How does a small helical protein grip a surface where exposed hydrophobic side chains alternate with lysines, a histidine and open backbone groups? It has to cover the greasy parts without stranding polar atoms away from water. That is the problem a RusA-like resolvase poses for this 90-residue minibinder.

Target sequence: MTRTLRVVAHGSPAAQGSKKAFVRGKKVALVEMNEKLPGWRAAVEAAARLAAGPTWAPIDAAVSISGEIRLRKPRTTKYPDSPAGAPDLDKLQRAIGDALTKSRVITDDARIVHWNIRKVWADNIPGADITITQEQP

Starting binder: MEELRKLAEKSKNNEDLVIDAFILGFKKFEESIKRIAGAKLSRDKRVEYGEIITKVNYYILEVGAAFERGDLKAMYNNMEKIVSLLEEVQ

Here is the predicted structure of the unmutated complex.
């Protein structure tokens, strides 16, 4: 009866597209469709909802969350080995907790009693790869 | 998906056709999300397809970024990844 769920989401936690240029014609449709896409927190929520599926009952018990948050490595950085800059890991964990609650994976992020999450530079695509595990009594 | 694949193939070196492929690809992406959300799938398949869907989301944003900087080759390359990933979840 150990409940676990793995959630894999892609996207940059800190990155947002720029829309500084004027566009016309069908290029407007491209920009508008791009703007409909959720930010990183909403992408994690959507991925969690898809992974859980329509019959998932939210976990209403103590859970642990483990895994990685993968950040896009800039071309230059003071911290080439690990992303020791913004965004702060605790803010990213807070966003994950919110997404897991909104997706109904857990009933409330107060249920989270343990975080084992690491920020890393992404090898390829930035995102999050996390596992939610109901703790055993 | 056959229509999207053909359009994407024609779009090499043609910004207007890449944009046409993007518009169609976005609609297929939305349809795939609805289909997967309502489908009876094992949990392992839900995780697999969810991961693919978030990859498509990422590459859609990368097409937008490439468009903003005027990089047609990147728009096309990212669009090709979108099509390939959408084919995996059909």
């Amino acid at each position: 009866m150990t409940r676990t769920l793995r959630v894999v989401a892609h996207g940059s936690p800190a990155a947002q597209g720029s829309k500084k240029a004027f566009v016309r014609g069908k290029k407007v449709a491209l920009v508008e469709m791009n703007e409909k896409l959720p930010g990183w927190r909403a992408a994690v929520e959507a991925a969690a909802r898809l992974a859980a599926g329509p019959t998932w009952a939210p976990i209403d018990a103590a859970v642990s969350i483990s895994g990685e948050i993968r950040l896009r490595k800039p071309r230059t950085t003071k911290y080439p080995d690990s992303p020791a800059g913004a965004p702060d890991l605790d803010k990213l964990q807070r966003a994950i907790g919110d997404a897991l609650t909104k997706s109904r994976v857990i009933t409330d992020d107060a249920r989270i009693v343990h975080w084992n999450i690491r920020k890393v530079w992404a090898d390829n695509i930035p995102g999050a790869d996390i596992t939610i595990t109901q703790e055993q009594p | 998906m056959e229509e999207l694949r053909k359009l994407a193939e024609k779009s090499k070196n043609n910004e207007d056709l890449v944009i046409d492929a993007f518009i169609l690809g976005f609609k297929k992406f939305e349809e795939s999300i609805k289909r997967i959300a309502g489908a009876k799938l094992s949990r392992d398949k839900r995780v697999e397809y969810g991961e693919i869907i978030t990859k498509v989301n990422y590459y859609i944003l990368e097409v937008g970024a490439a468009f903003e900087r005027g990089d047609l080759k990147a728009m096309y390359n990212n669009m090709e990844k979108i099509v390939s990933l959408l084919e995996e979840v059909q």

What each mutation does is inferred from a model's assessment of the interface, so structures and outcomes alike are computed, not measured. Each mutant is built on and compared with the current lead, the best design so far.

What happens with E51S, which shortens a glutamate on the binder's third helix?

Prediction: The calculation favors it. Glutamate rests against target V8 and H10; serine keeps the V8 contact and hydrogen-bonds to H10. A small polar group probably fits more comfortably beside this target strand. E51S is carried forward.

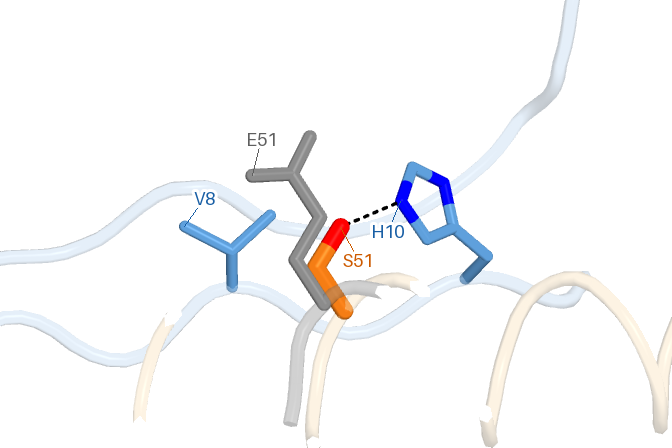
E51S beside target V8 and H10, with the old side chain gray, the new one orange and target residues blue. These views use one predicted model apiece and draw its polar contacts as dashes; the discussion ignores those that don't recur across predictions.

What about methionine at the same position, S51M?

Prediction: This is computed to be unfavorable. Methionine still touches target V8 but gives up the hydrogen bond to H10. Both longer side chains trail serine, suggesting that size matters along with polarity. Serine stays.

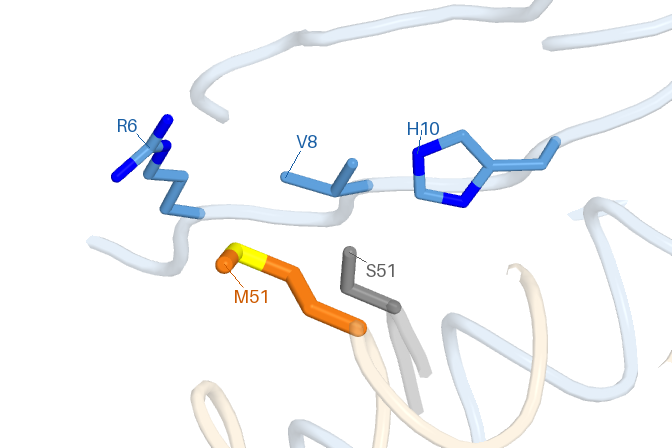
S51M with target R6, V8 and H10.

Farther along helix 3, how does N57H fare?

Prediction: Modelled binding is about the same. Histidine lies against target L37 and P38 just as asparagine does, so the ring seems to offer nothing new. The current lead stands.

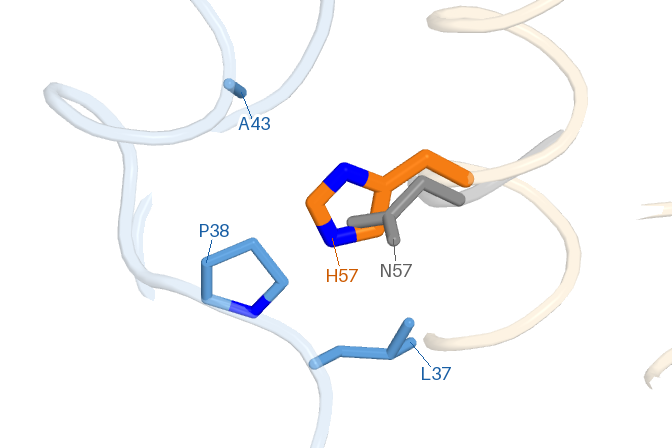
N57H with target L37, P38 and A43.

What follows from T54K+K55R, at adjacent positions on helix 3?

Prediction: A large predicted loss. In the current lead, T54 touches target A9, H10 and A43 and hydrogen-bonds to the H10 backbone, while K55 meets target H10 and I125. The model cannot place the mutant reliably, so its contacts are unknown. Lysine may be too long for threonine's niche, but the mutations are not tested separately. Neither is kept.

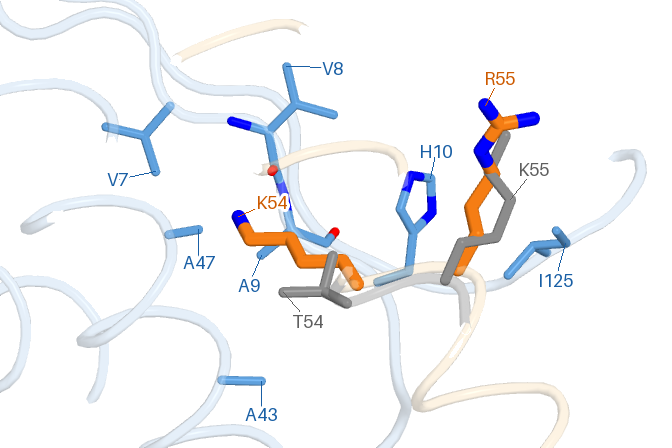
T54K+K55R laid onto the earlier design's pose, with target A9, H10, A43 and I125.

How does I19A+L61K, spanning helices 2 and 3, compare?

Prediction: This mutant is less likely to bind, by the model. Alanine retains isoleucine's contact with target K26 but loses K27. Lysine, like leucine, touches target L37, and adds a hydrogen bond to the P38 backbone. Lost packing or a charge beside a hydrophobic patch could outweigh that bond. The pair is dropped.

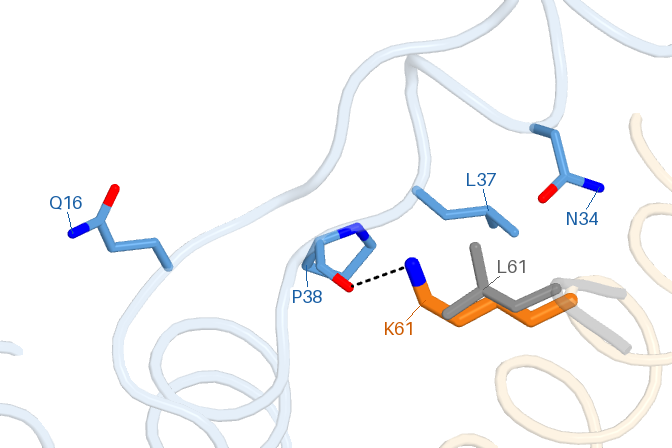
L61K with target N34, L37 and P38.

Does Y49K, replacing an aromatic ring on helix 3 with a charge, matter?

Prediction: The calculation is largely indifferent. Tyrosine only grazes target L50, and lysine finds no lasting partner, so there is probably little to lose. Tyrosine remains.

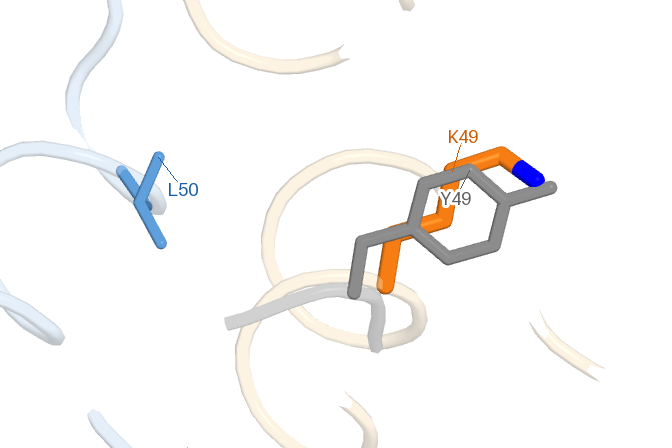
Y49K near target L50.

What does moving one methyl branch on helix 3 do, as in I60L?

Prediction: A large predicted gain. Both isomers contact target L37, and the mutant adds a backbone hydrogen bond from position 60 to target N34. Binder S51 and T54 also gain hydrogen bonds to target H10. Leucine's shape may seat the helix better, though these bonds also occur in lower-ranked designs and do not fully explain the gain. I60L joins the current lead.

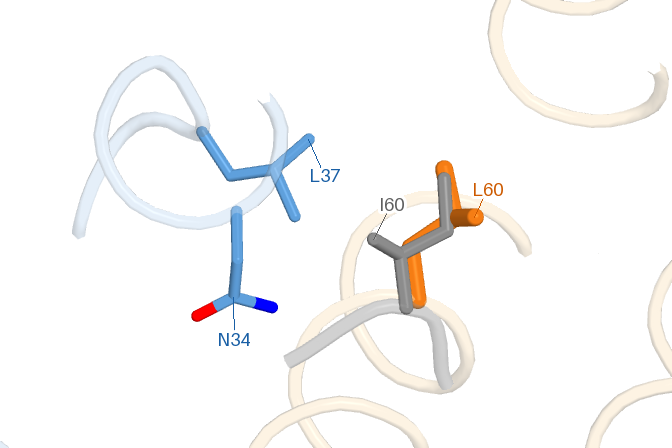
I60L with target N34 and L37.

And I36V+K55L, which shortens a helix 2 side chain and removes a helix 3 charge?

Prediction: The pair is predicted to boost binding. Valine settles against target L50, which isoleucine only brushes. Leucine keeps lysine's contacts with target H10 and I125, perhaps covering them without the cost of partly burying a charge. Either could be responsible, and both are carried forward.

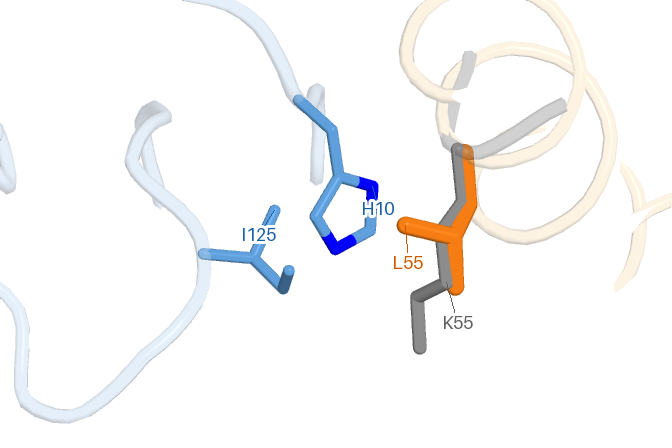
K55L with target H10 and I125.

What happens when V47W+L61W puts two tryptophans on helix 3?

Prediction: The calculation strongly disfavors it. Position 47 extends its reach from target R6 to V8, and position 61 from target L37 to N34 and P38. Meanwhile binder S51 loses target V8, and binder T54 loses target A43 and its bond to the H10 backbone. The bulky rings plausibly lever the helix out of position. Both are discarded.

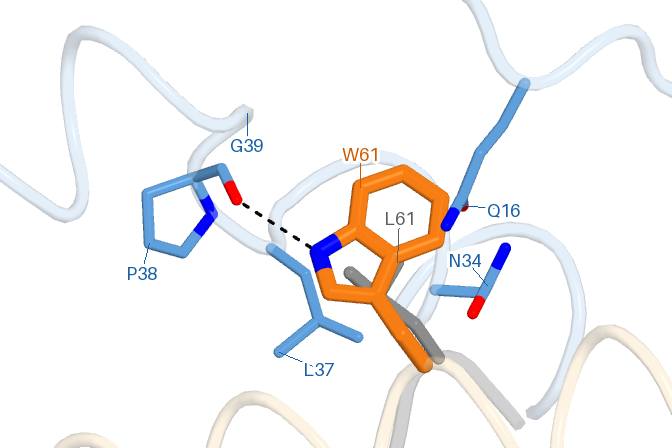
L61W with target N34, L37 and P38.

On helix 2, how does F29M, a flexible chain in place of a ring, perform?

Prediction: There is no clear computed change. Methionine makes only glancing contact with target L37, where phenylalanine sits firmly. Other binder residues also cover that leucine, which may cushion the difference. Phenylalanine is retained.

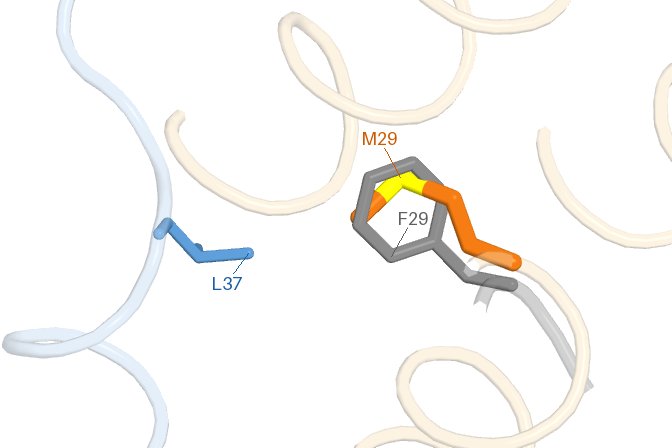
F29M beside target L37.

What about enlarging side chains on helices 2 and 3 with A37F+N57W?

Prediction: The model rates it about level with the current lead. Alanine skims target L50 and P54, whereas phenylalanine reaches R49, G53 and P54. Tryptophan preserves asparagine's contacts and adds target A42, A43 and A46. The contacts do not explain why this extra coverage earns nothing. Neither mutation is adopted.

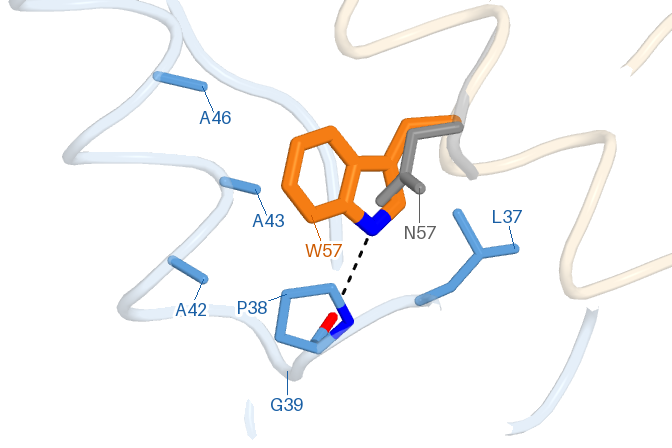
N57W with target L37, P38, A42, A43 and A46.

Over on helix 4, what does S84N do?

Prediction: It is computed to be neutral. Neither serine nor asparagine engages the target consistently, as fits a position outside the interface. The current lead is unchanged.

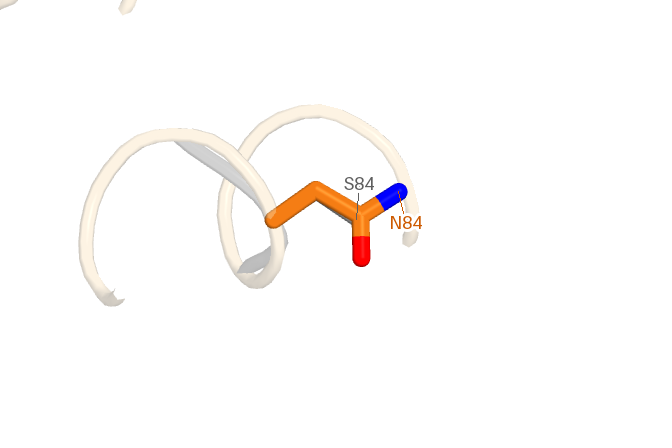
S84N, with no target residue close enough to draw.

How does the smaller ring of Y58H fare on helix 3?

Prediction: It is expected to diminish binding. Tyrosine lies against target I125 and P126 and hydrogen-bonds to R72; histidine keeps only I125. Binder S51 and T54 also lose hydrogen bonds to target H10. Tyrosine's reach and hydroxyl appear useful, and it stays.

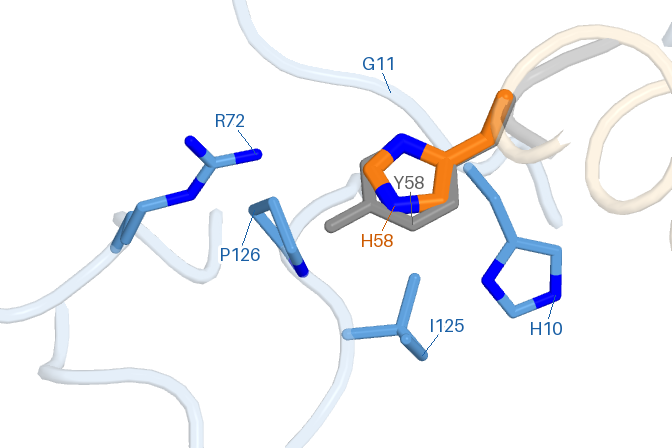
Y58H with target H10, R72, I125 and P126.

What comes of M75Y, an aromatic replacement on helix 4?

Prediction: A predicted loss. Methionine just reaches target L30, and tyrosine has no stable target contact. Among the losses elsewhere are binder E15's salt bridge to target K27 and binder I23's contact with target A29. The effect may be indirect, through a shift in the binder's own helices. Methionine is kept.

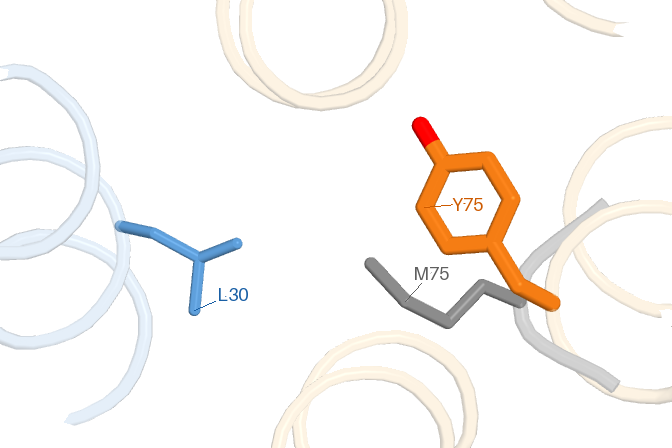
M75Y near target L30.

Back on helix 3, what if N57L replaces the amide with a hydrocarbon?

Prediction: Computed binding hardly moves. Leucine keeps target L37 and P38 and adds A43, but forfeits the hydrogen bond to the P38 backbone. The trade seems even, and asparagine remains.

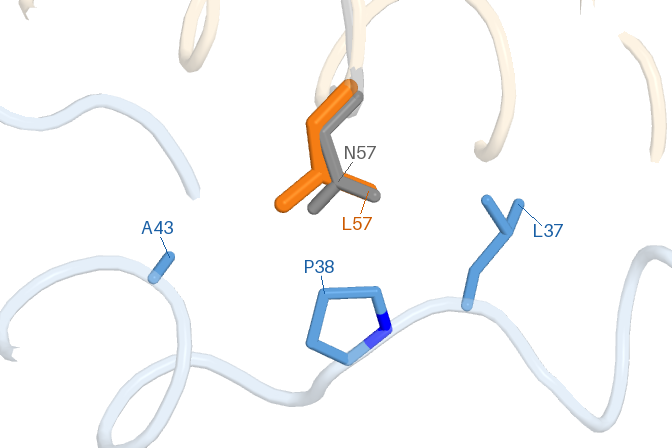
N57L with target L37, P38 and A43.

How does F26V, shrinking a hydrophobic residue on helix 2, turn out?

Prediction: By the model, this mutant is more likely to bind. Valine touches target M33 and L37 just as phenylalanine does, and binder F29 now reaches target P38. The smaller side chain may let the surfaces settle together, although binder F22 loses target M33 and binder L60 loses its bond to target N34. F26V is carried forward.

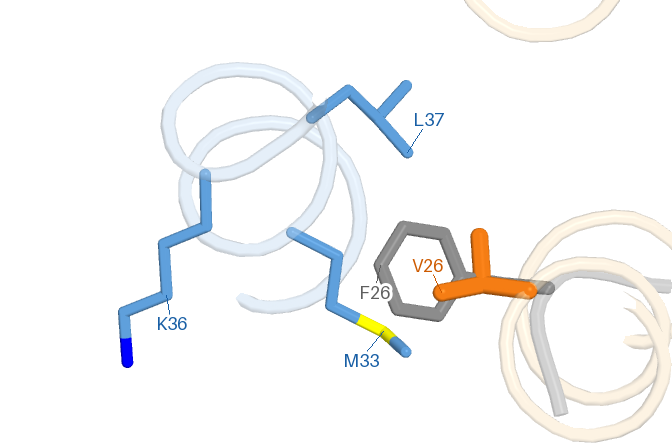
F26V with target M33, K36 and L37.

And F67S, which swaps a ring for a hydroxyl near the end of helix 3?

Prediction: The calculation shows no real preference. Phenylalanine contacts target V23, K27 and L30. Serine loses V23, keeps L30 and makes a backbone hydrogen bond to K27, which may compensate. The mutation is not adopted.

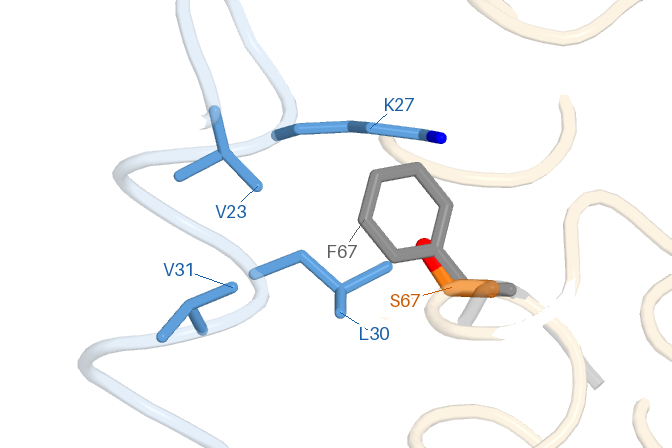
F67S with target V23, K27, L30 and V31.

The best design overall carries F26V+I36V+E51S+K55L+I60L. The calculation strongly favors it over the start and models its interface with confidence.

Final binder: MEELRKLAEKSKNNEDLVIDAFILGVKKFEESIKRVAGAKLSRDKRVEYGSIITLVNYYLLEVGAAFERGDLKAMYNNMEKIVSLLEEVQ

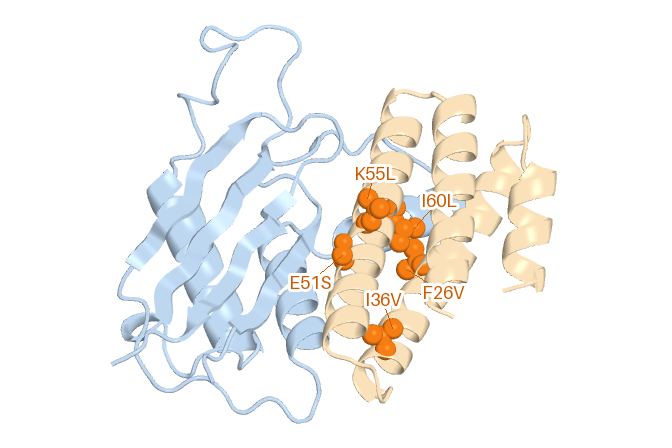
The final complex, with the target pale blue, the binder pale orange and side chains that differ from the start as orange spheres.

So what does this target want from a binder? The predictions favor a third helix lying close along target V8 through H10, with small hydrogen-bonding residues at binder positions 51 and 54. They favor tyrosine at 58 against target I125 and P126, and leucine at 60 and compact valine at 26 around target L37. Binder V36 and L55 are favored as a pair, facing target L50 and H10/I125 respectively. Binder E15, D16 and D20 form modelled salt bridges with target K26 and K27, though no mutant tests them directly.

Binder positions 29, 37, 49, 57, 67 and 84 tolerate the replacements tried. The predictions argue against long side chains at 51, histidine at 58 and tyrosine at 75, and against the pairs T54K+K55R, I19A+L61K and V47W+L61W. On this surface, they favor side chains that fit closely over those that simply touch more of the target.